The target is the transcription factor Pcc1: MKLSLDIPVAEIRNLNQIIDLEMKDVVGRSRMDISNDEENYHINIESPDMASFKAAVSSITRWLIIIKRIEEVN

The starting nanobody, numbered sequentially along its chain: QVQLVESGGGLVQAGGSLRLSCAASGFTISDYSSAWYRQAPGKEREWVAAIDLASGSIRYADSVKGRFTISRDNAKNTVYLQMNSLKPEDTAVYYCNVILEFPTGFEIRYWGQGTQVTVSA

The two are predicted to dock like this:
Amino acid sequence: MKLSLDIPVAEIRNLNQIIDLEMKDVVGRSRMDISNDEENYHINIESPDMASFKAAVSSITRWLIIIKRIEEVN
Amino acid sequence: QVQLVESGGGLVQAGGSLRLSCAASGFTISDYSSAWYRQAPGKEREWVAAIDLASGSIRYADSVKGRFTISRDNAKNTVYLQMNSLKPEDTAVYYCNVILEFPTGFEIRYWGQGTQVTVSA
Repeated sequence: MKLSLDIPVAEIRNLNQIIDLEMKDVVGRSRMDISNDEENYHINIESPDMASFKAAVSSITRWLIIIKRIEEVN
Repeated sequence: QVQLVESGGGLVQAGGSLRLSCAASGFTISDYSSAWYRQAPGKEREWVAAIDLASGSIRYADSVKGRFTISRDNAKNTVYLQMNSLKPEDTAVYYCNVILEFPTGFEIRYWGQGTQVTVSA
């Protein structure tokens, strides 16, 4: 199972710190692949089963809410 | 901003050598396992070499063993791939990555944009 998303680099200052903290407790053997160009971070998640997929997607959804709230403060 | 930048690619004749560099910014490379991958046109990305953080061991794909050497310079925050005795079949875009493995089995990989290596007959 796969999830792909692009997030503008201008919206995130400390991507690895946020991702490393938010994903450290995700249950399951999912893999997250992160790259970037000058405009966007490219994030891809591959999961071996539905349970691992649900855990990873739930965590990234919470992370996206945090990003949105930071944007609104500015 | 987290970034990995590969460099050192180019055109070289068969039998030649190149040294690839993978410079990290925005994080400390010694906190992660490091690896090199390559992708030839029309083929899947394949693993080449790795430095495992936990065990400290260095491993190579059979196709490059004895010809390629992976190393890391923590003071320069850079991973290297020394490529000797190059063959036309080594032609590919070379990518570096760093890997963070959690006790839960979850894995995060950060990738560079790649550097082209072309080996002419």

All structures and outcomes here are computed, so each verdict reflects a predicted interface and no laboratory measurement.

## Variant 1: D31→R and I108→V

The binder's D31, in CDR1, has no steady contact, while I108, in CDR3, packs against target M23 and M32. The model predicts greatly improved binding, and this variant becomes the running best.

The new arginine forms a salt bridge with target D20, and V108 packs against target I19 and M32. Replacing an acid with a base near D20 is a plausible source of the gain, though the valine may contribute too.

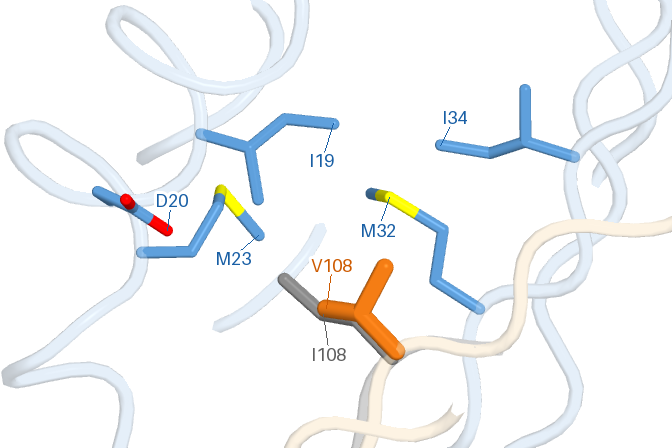
I108→V near target I19, M23 and M32, with the old side chain gray, the new one orange and target residues blue. Here and below, any dashes link polar atoms that lie close in one sampled model; a bond that most other predictions lack is treated as absent in the text.

## Variant 2: Y32→N, F102→Y and V108→P

The binder's Y32 grazes target N16 and D20, F102 lies against I19, D20, M23 and K24, and V108 against I19 and M32. For this binder, the mutations are predicted to hinder binding severely.

No reliable pose emerges. Proline is one suspect, since it could distort the stretch of CDR3 that pairs with a target strand.

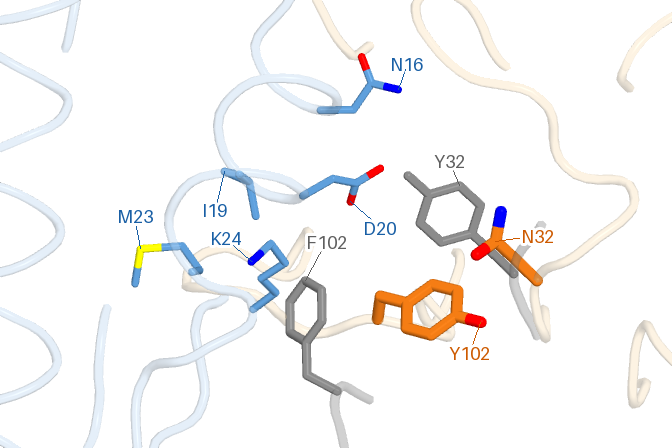
F102→Y and Y32→N laid onto the earlier pose, near target N16, D20 and M23.

## Variant 3: F27→I and F106→Y

The binder's F27 rests on target N16. F106 packs among target M23, V26, S30 and M32 and makes a backbone hydrogen bond with G28. The computed classification is strongly affinity-reducing.

I27 only brushes N16. Y106 reaches target A56 but loses M23 and the G28 bond. The added hydroxyl may fit this largely nonpolar pocket poorly, although either mutation could be responsible.

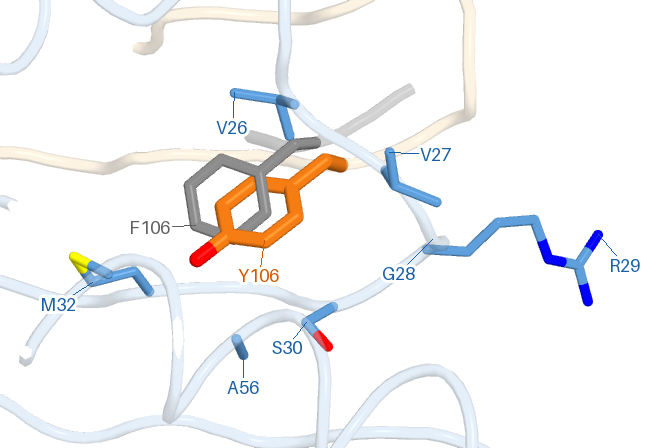
F106→Y among target V26, S30, M32 and A56.

## Variant 4: G105→V, E107→R and Y110→L

The binder's G105 skims the target's G28–S30 loop, E107 pairs through its backbone with S30 and M32, and Y110 packs against N16 and I34. The modelled interface after these mutations is plausibly far less stable.

The model cannot place the binder with confidence. Valine may strain the CDR3 turn, arginine may repel target R31, and leucine removes an aromatic surface; these effects cannot be separated here.

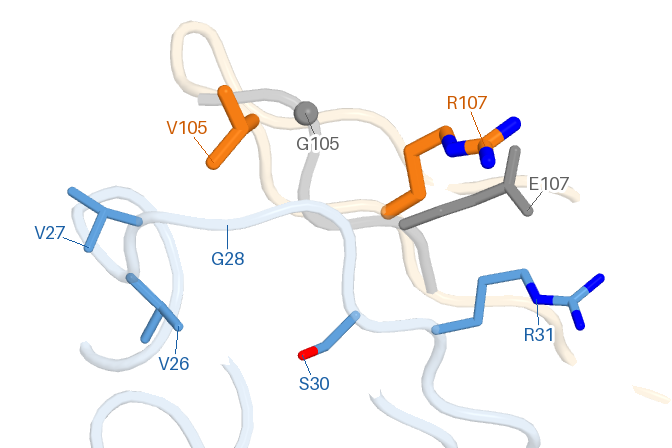
G105→V and E107→R laid onto the earlier pose, near target G28, S30 and R31.

## Variant 5: G26→L

Consider G26→L, at a CDR1 position in faint contact with target N16. In the predictions it tends to leave binding alone, and it is not carried forward.

The L26 backbone hydrogen-bonds to N16, while the binder's V2 loses its packing on N16 and its bond to target Y41. Gain and loss may cancel.

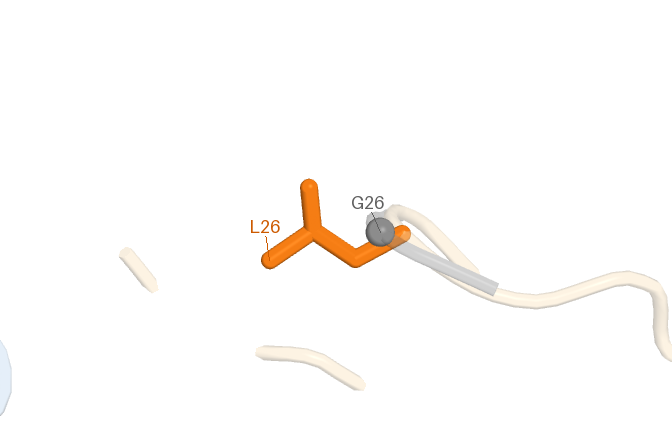
G26→L, with no target residue close enough to be drawn.

## Variant 6: F102→M, T104→N and R109→H

The binder's F102 covers target I19, D20, M23 and K24. T104 packs against D25 and V26 and hydrogen-bonds to the V26 backbone. R109 pairs by backbone with M32 and I34 and forms a salt bridge with D33, despite lying near the target's R31. The model predicts severely impaired binding.

H109 keeps the backbone pairing but loses the salt bridge. N104 bonds to the backbone of target K24 and V26 without the former packing, and M102 gives up D20. These losses probably add up.

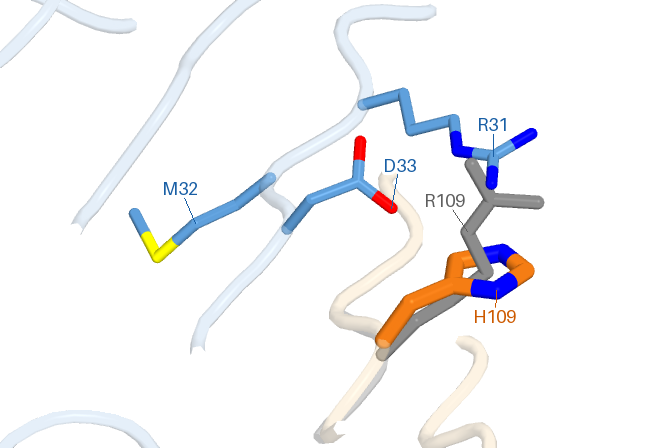
R109→H beside target R31, M32 and D33.

## Variant 7: R109→K and Y110→K

The binder's R109 bridges to target D33, and Y110 rests against N16 and I34. For this binder, the two lysines are expected to hinder binding greatly.

There is no dependable pose to inspect. K109 preserves the charge, so suspicion falls more on K110, which puts a charge where a ring covered the nonpolar I34.

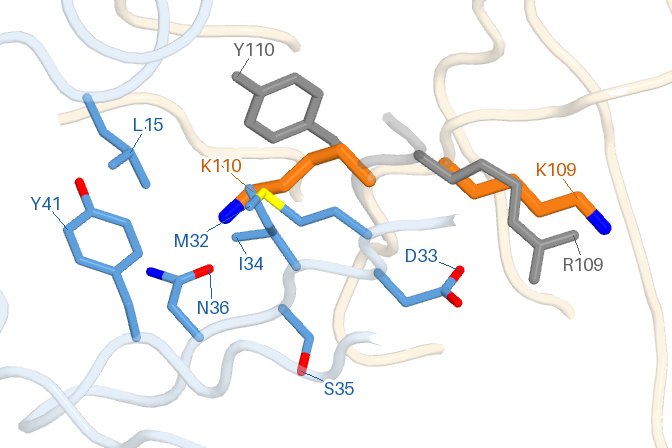
R109→K and Y110→K laid onto the earlier pose, near target D33, I34 and Y41.

## Variant 8: T104→W and Y110→V

The binder's T104 sits against target D25 and V26, and Y110 against N16 and I34. This pair is classified by prediction as strongly affinity-reducing.

Again the pose is uncertain. Tryptophan lacks the small hydroxyl-bearing shape that fits the target loop, and valine may be too short to cover I34.

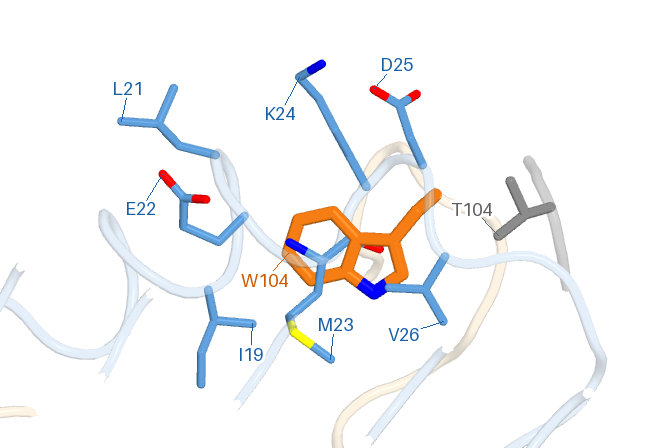
T104→W laid onto the earlier pose, near target K24, D25 and V26.

## Variant 9: Y32→S and E107→Y

The binder's Y32 lightly touches target N16 and D20, and E107 pairs by backbone with S30 and M32. The predicted interface is plausibly much less stable.

No convincing complex forms, and the old contacts do little to explain why. Y32 may support the binder's own loops, or a bulky ring at 107 may disturb the pairing.

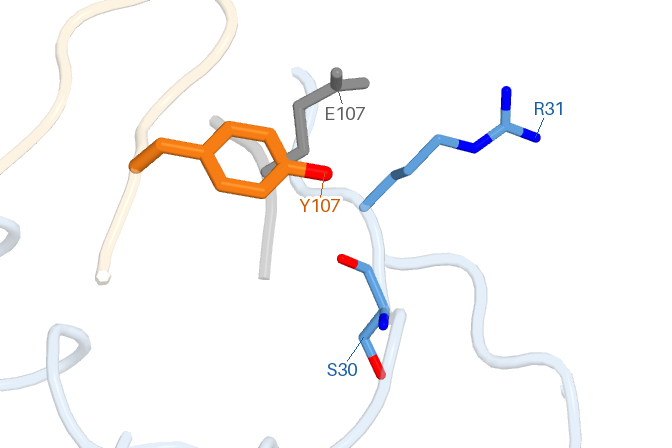
E107→Y laid onto the earlier pose, beside target S30 and R31.

## Variant 10: F102→K and V108→K

Consider lysines at binder F102 and V108, which between them cover target I19, M23 and M32. In the model they tend to worsen binding sharply.

The binder has no settled placement. Burying charges against this hydrophobic patch is probably costly, even with target D20 nearby.

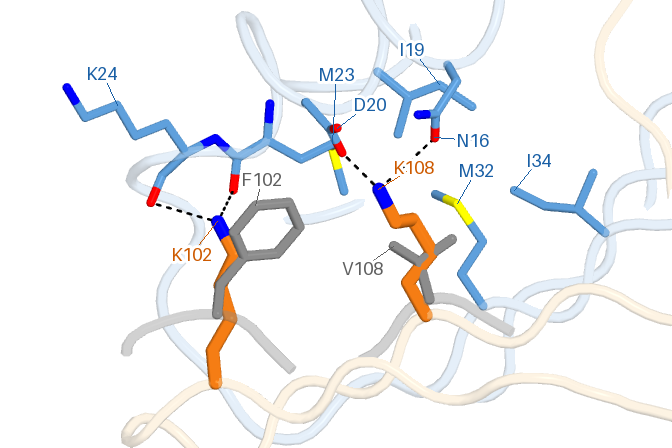
V108→K and F102→K near target I19, D20, M23 and M32.

## Variant 11: F106→W

The binder's F106 fills the pocket lined by target M23, V26, S30 and M32. The prediction for tryptophan is greatly impaired binding.

W106 keeps that packing and adds target A56, but the backbone bond to G28 disappears, as it did with tyrosine. A larger ring seems to push the backbone out of place, so extra contact need not mean a better fit.

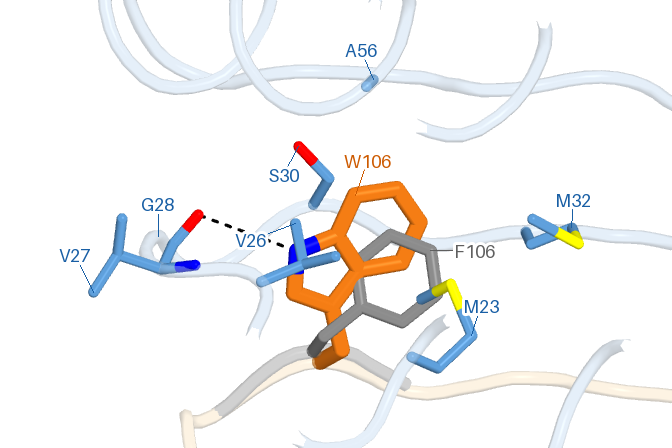
F106→W among target M23, V26, G28, M32 and A56.

## Variant 12: G105→M

The binder's G105 makes only glancing contact with target G28, R29 and S30. For this binder, methionine is predicted to hinder binding severely.

This single change is enough to leave the pose unresolved. Glycine probably allows a backbone turn or a close approach that a side chain prevents, which could also account for variant 4.

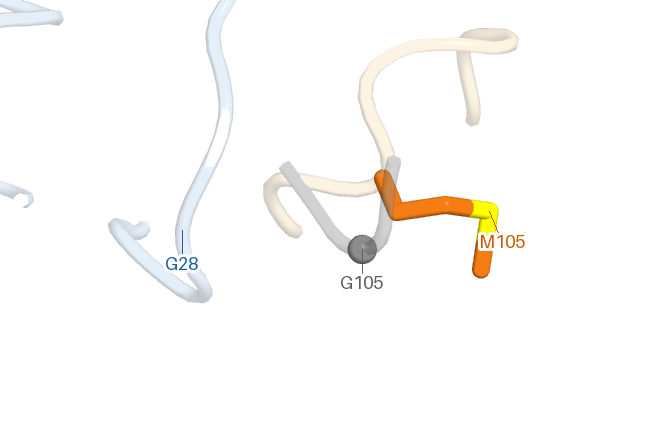
G105→M laid onto the earlier pose, beside target G28.

## Variant 13: G105→R and F106→Y

The binder's G105 borders the target's G28 loop, and F106 occupies the adjoining pocket. The computed classification is strongly affinity-reducing.

The model finds no trustworthy pose. That fits the apparent need for glycine at 105, though tyrosine may add its own penalty.

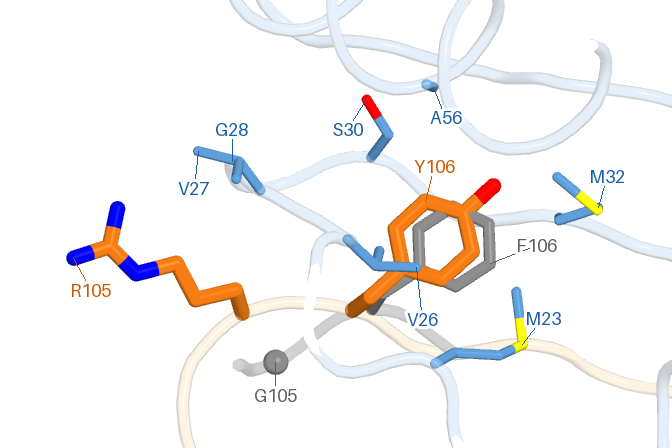
F106→Y and G105→R near target M23, V26, G28 and M32.

## Variant 14: T104→Y, R109→I and Y110→F

The binder's T104 bonds to the target's V26 backbone, R109 bridges to D33, and Y110 lies on N16 and I34. The modelled interface is plausibly less stable, a clear but more moderate setback.

Y104 packs along target D25–V27 without the hydrogen bond. I109 keeps the backbone pairing but loses the salt bridge, and F110 holds only I34. The lost polar contacts may explain the decline. Retaining a ring at 110 may limit it, since every variant with a nonaromatic residue there lacked a reliable pose.

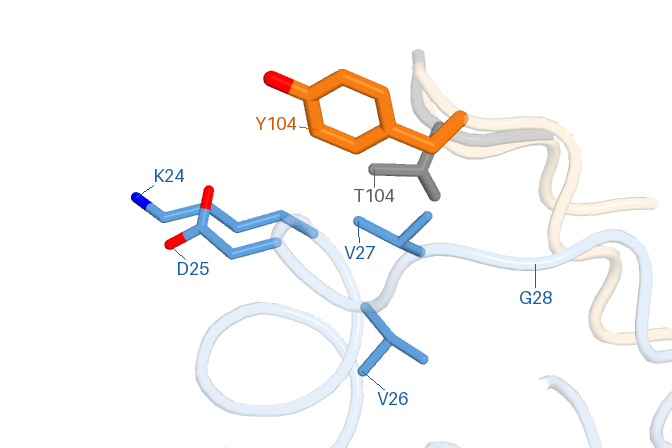
T104→Y alongside target D25, V26 and V27.

## Variant 15: S55→T, L100→K and P103→K

Consider these three mutations, where binder L100 just grazes target D20 and neither S55 nor P103 has a steady contact. Together they tend to improve predicted binding, and the variant becomes the running best.

K100 forms a salt bridge with D20, and the binder's E101 gains one with target R29. T55 and K103 still make no lasting contact. A second base near D20 is the most direct explanation, but removing the proline could also reshape CDR3.

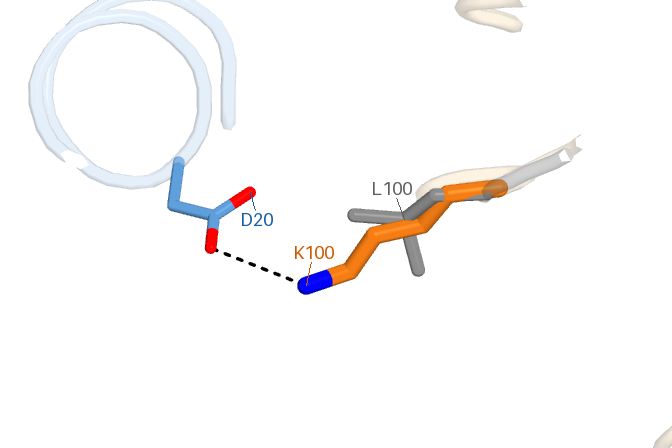
L100→K beside target D20.

## Variant 16: E107→Q

The binder's E107 pairs through its backbone with target S30 and M32. The model predicts essentially unaltered binding, and the running best keeps its glutamate.

Q107 preserves the pairing and packs against target R31, while the binder's E101 loses its bridge to target R29. Neither that bridge nor the charge at 107 appears essential.

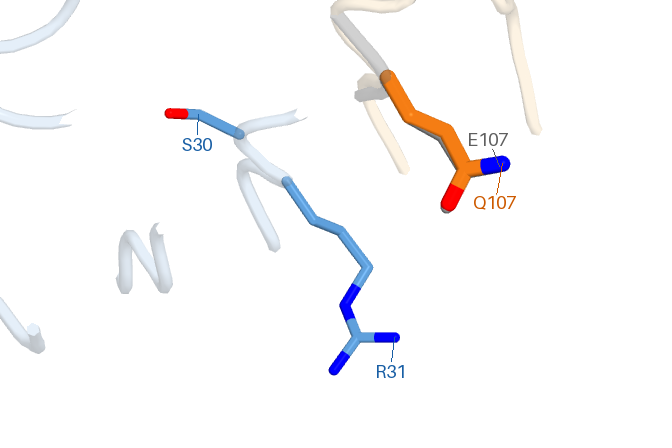
E107→Q beside target S30 and R31.

## Variant 17: F106→H

The binder's F106 packs against target M23, V26, S30 and M32. For this binder, histidine is expected to hinder binding greatly.

H106 keeps the G28 bond and adds hydrogen bonds to the backbone of target V26 and S30, but loses its packing on V26, S30 and M32. Polar bonds apparently cannot replace hydrophobic filling. Taken with tyrosine and tryptophan, this suggests a pocket selective for both size and nonpolar character.

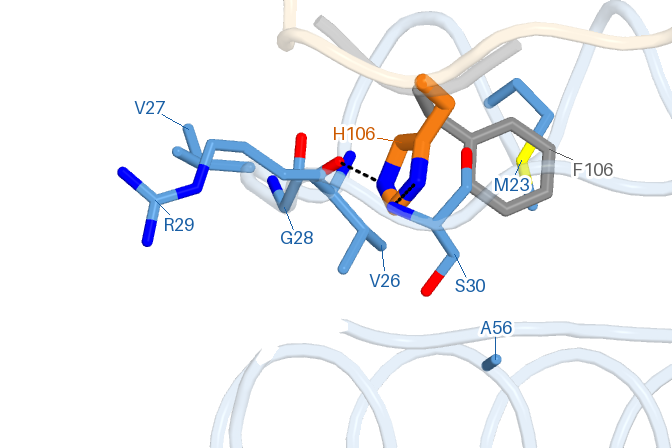
F106→H among target M23, V26, G28 and S30.

## Variant 18: I99→T

The binder's I99, near the base of CDR3, has no steady target contact. The computed classification is affinity-enhancing, and the mutation is kept.

T99 has no steady contact either. However, the binder's Y32 and Y110 now hydrogen-bond to target N16, in Y110's case replacing packing, and Q1 bonds to target N36. The effect is probably indirect, through a shift in how the loops sit.

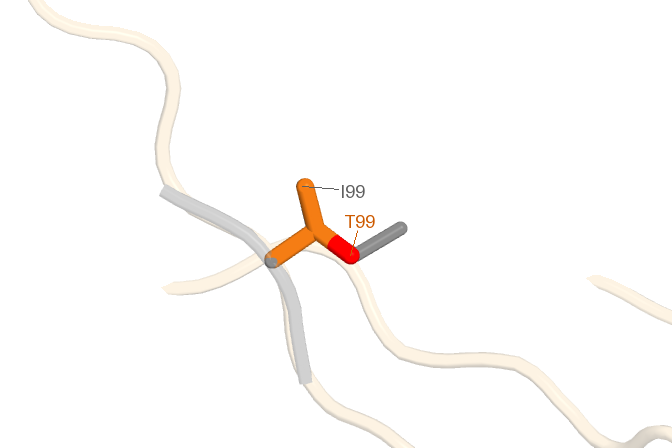
I99→T, with no target residue close enough to be drawn.

## What the predictions favor

Variant 18 is the overall best, carrying D31→R, S55→T, I99→T, L100→K, P103→K and I108→V. It has a confidently modelled interface and is predicted to bind far better than the starting design.

Its sequence is: QVQLVESGGGLVQAGGSLRLSCAASGFTISRYSSAWYRQAPGKEREWVAAIDLATGSIRYADSVKGRFTISRDNAKNTVYLQMNSLKPEDTAVYYCNVTKEFKTGFEVRYWGQGTQVTVSA

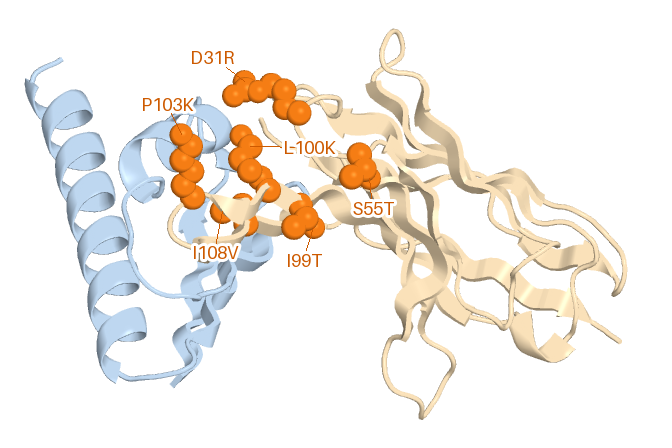
The final complex, with the target pale blue, the binder pale orange and side chains that differ from the start as orange spheres.

The predictions favor a CDR3 that pairs with the edge of a target strand, with the backbone of binder residues 107, 109 and 111 bonding to target S30, M32 and I34. The best single-mutation evidence concerns the turn just before it: keep glycine at binder 105 and phenylalanine at 106, in the pocket of target M23, V26, S30 and M32.

Results from combined mutations suggest nonpolar side chains at binder 102 and 108, threonine at 104 for the target's V26 backbone, arginine at 109 for target D33, and tyrosine at 110 between target N16 and I34. Bases at binder 31 and 100 complement target D20. Threonine at binder 99 appears to help indirectly, while 26 tolerates leucine and 107 tolerates glutamine.

The predictions argue against adding a side chain at binder 105, using a larger or more polar ring at 106, burying charge against the hydrophobic patch, placing proline in the paired strand, or removing the ring at 110.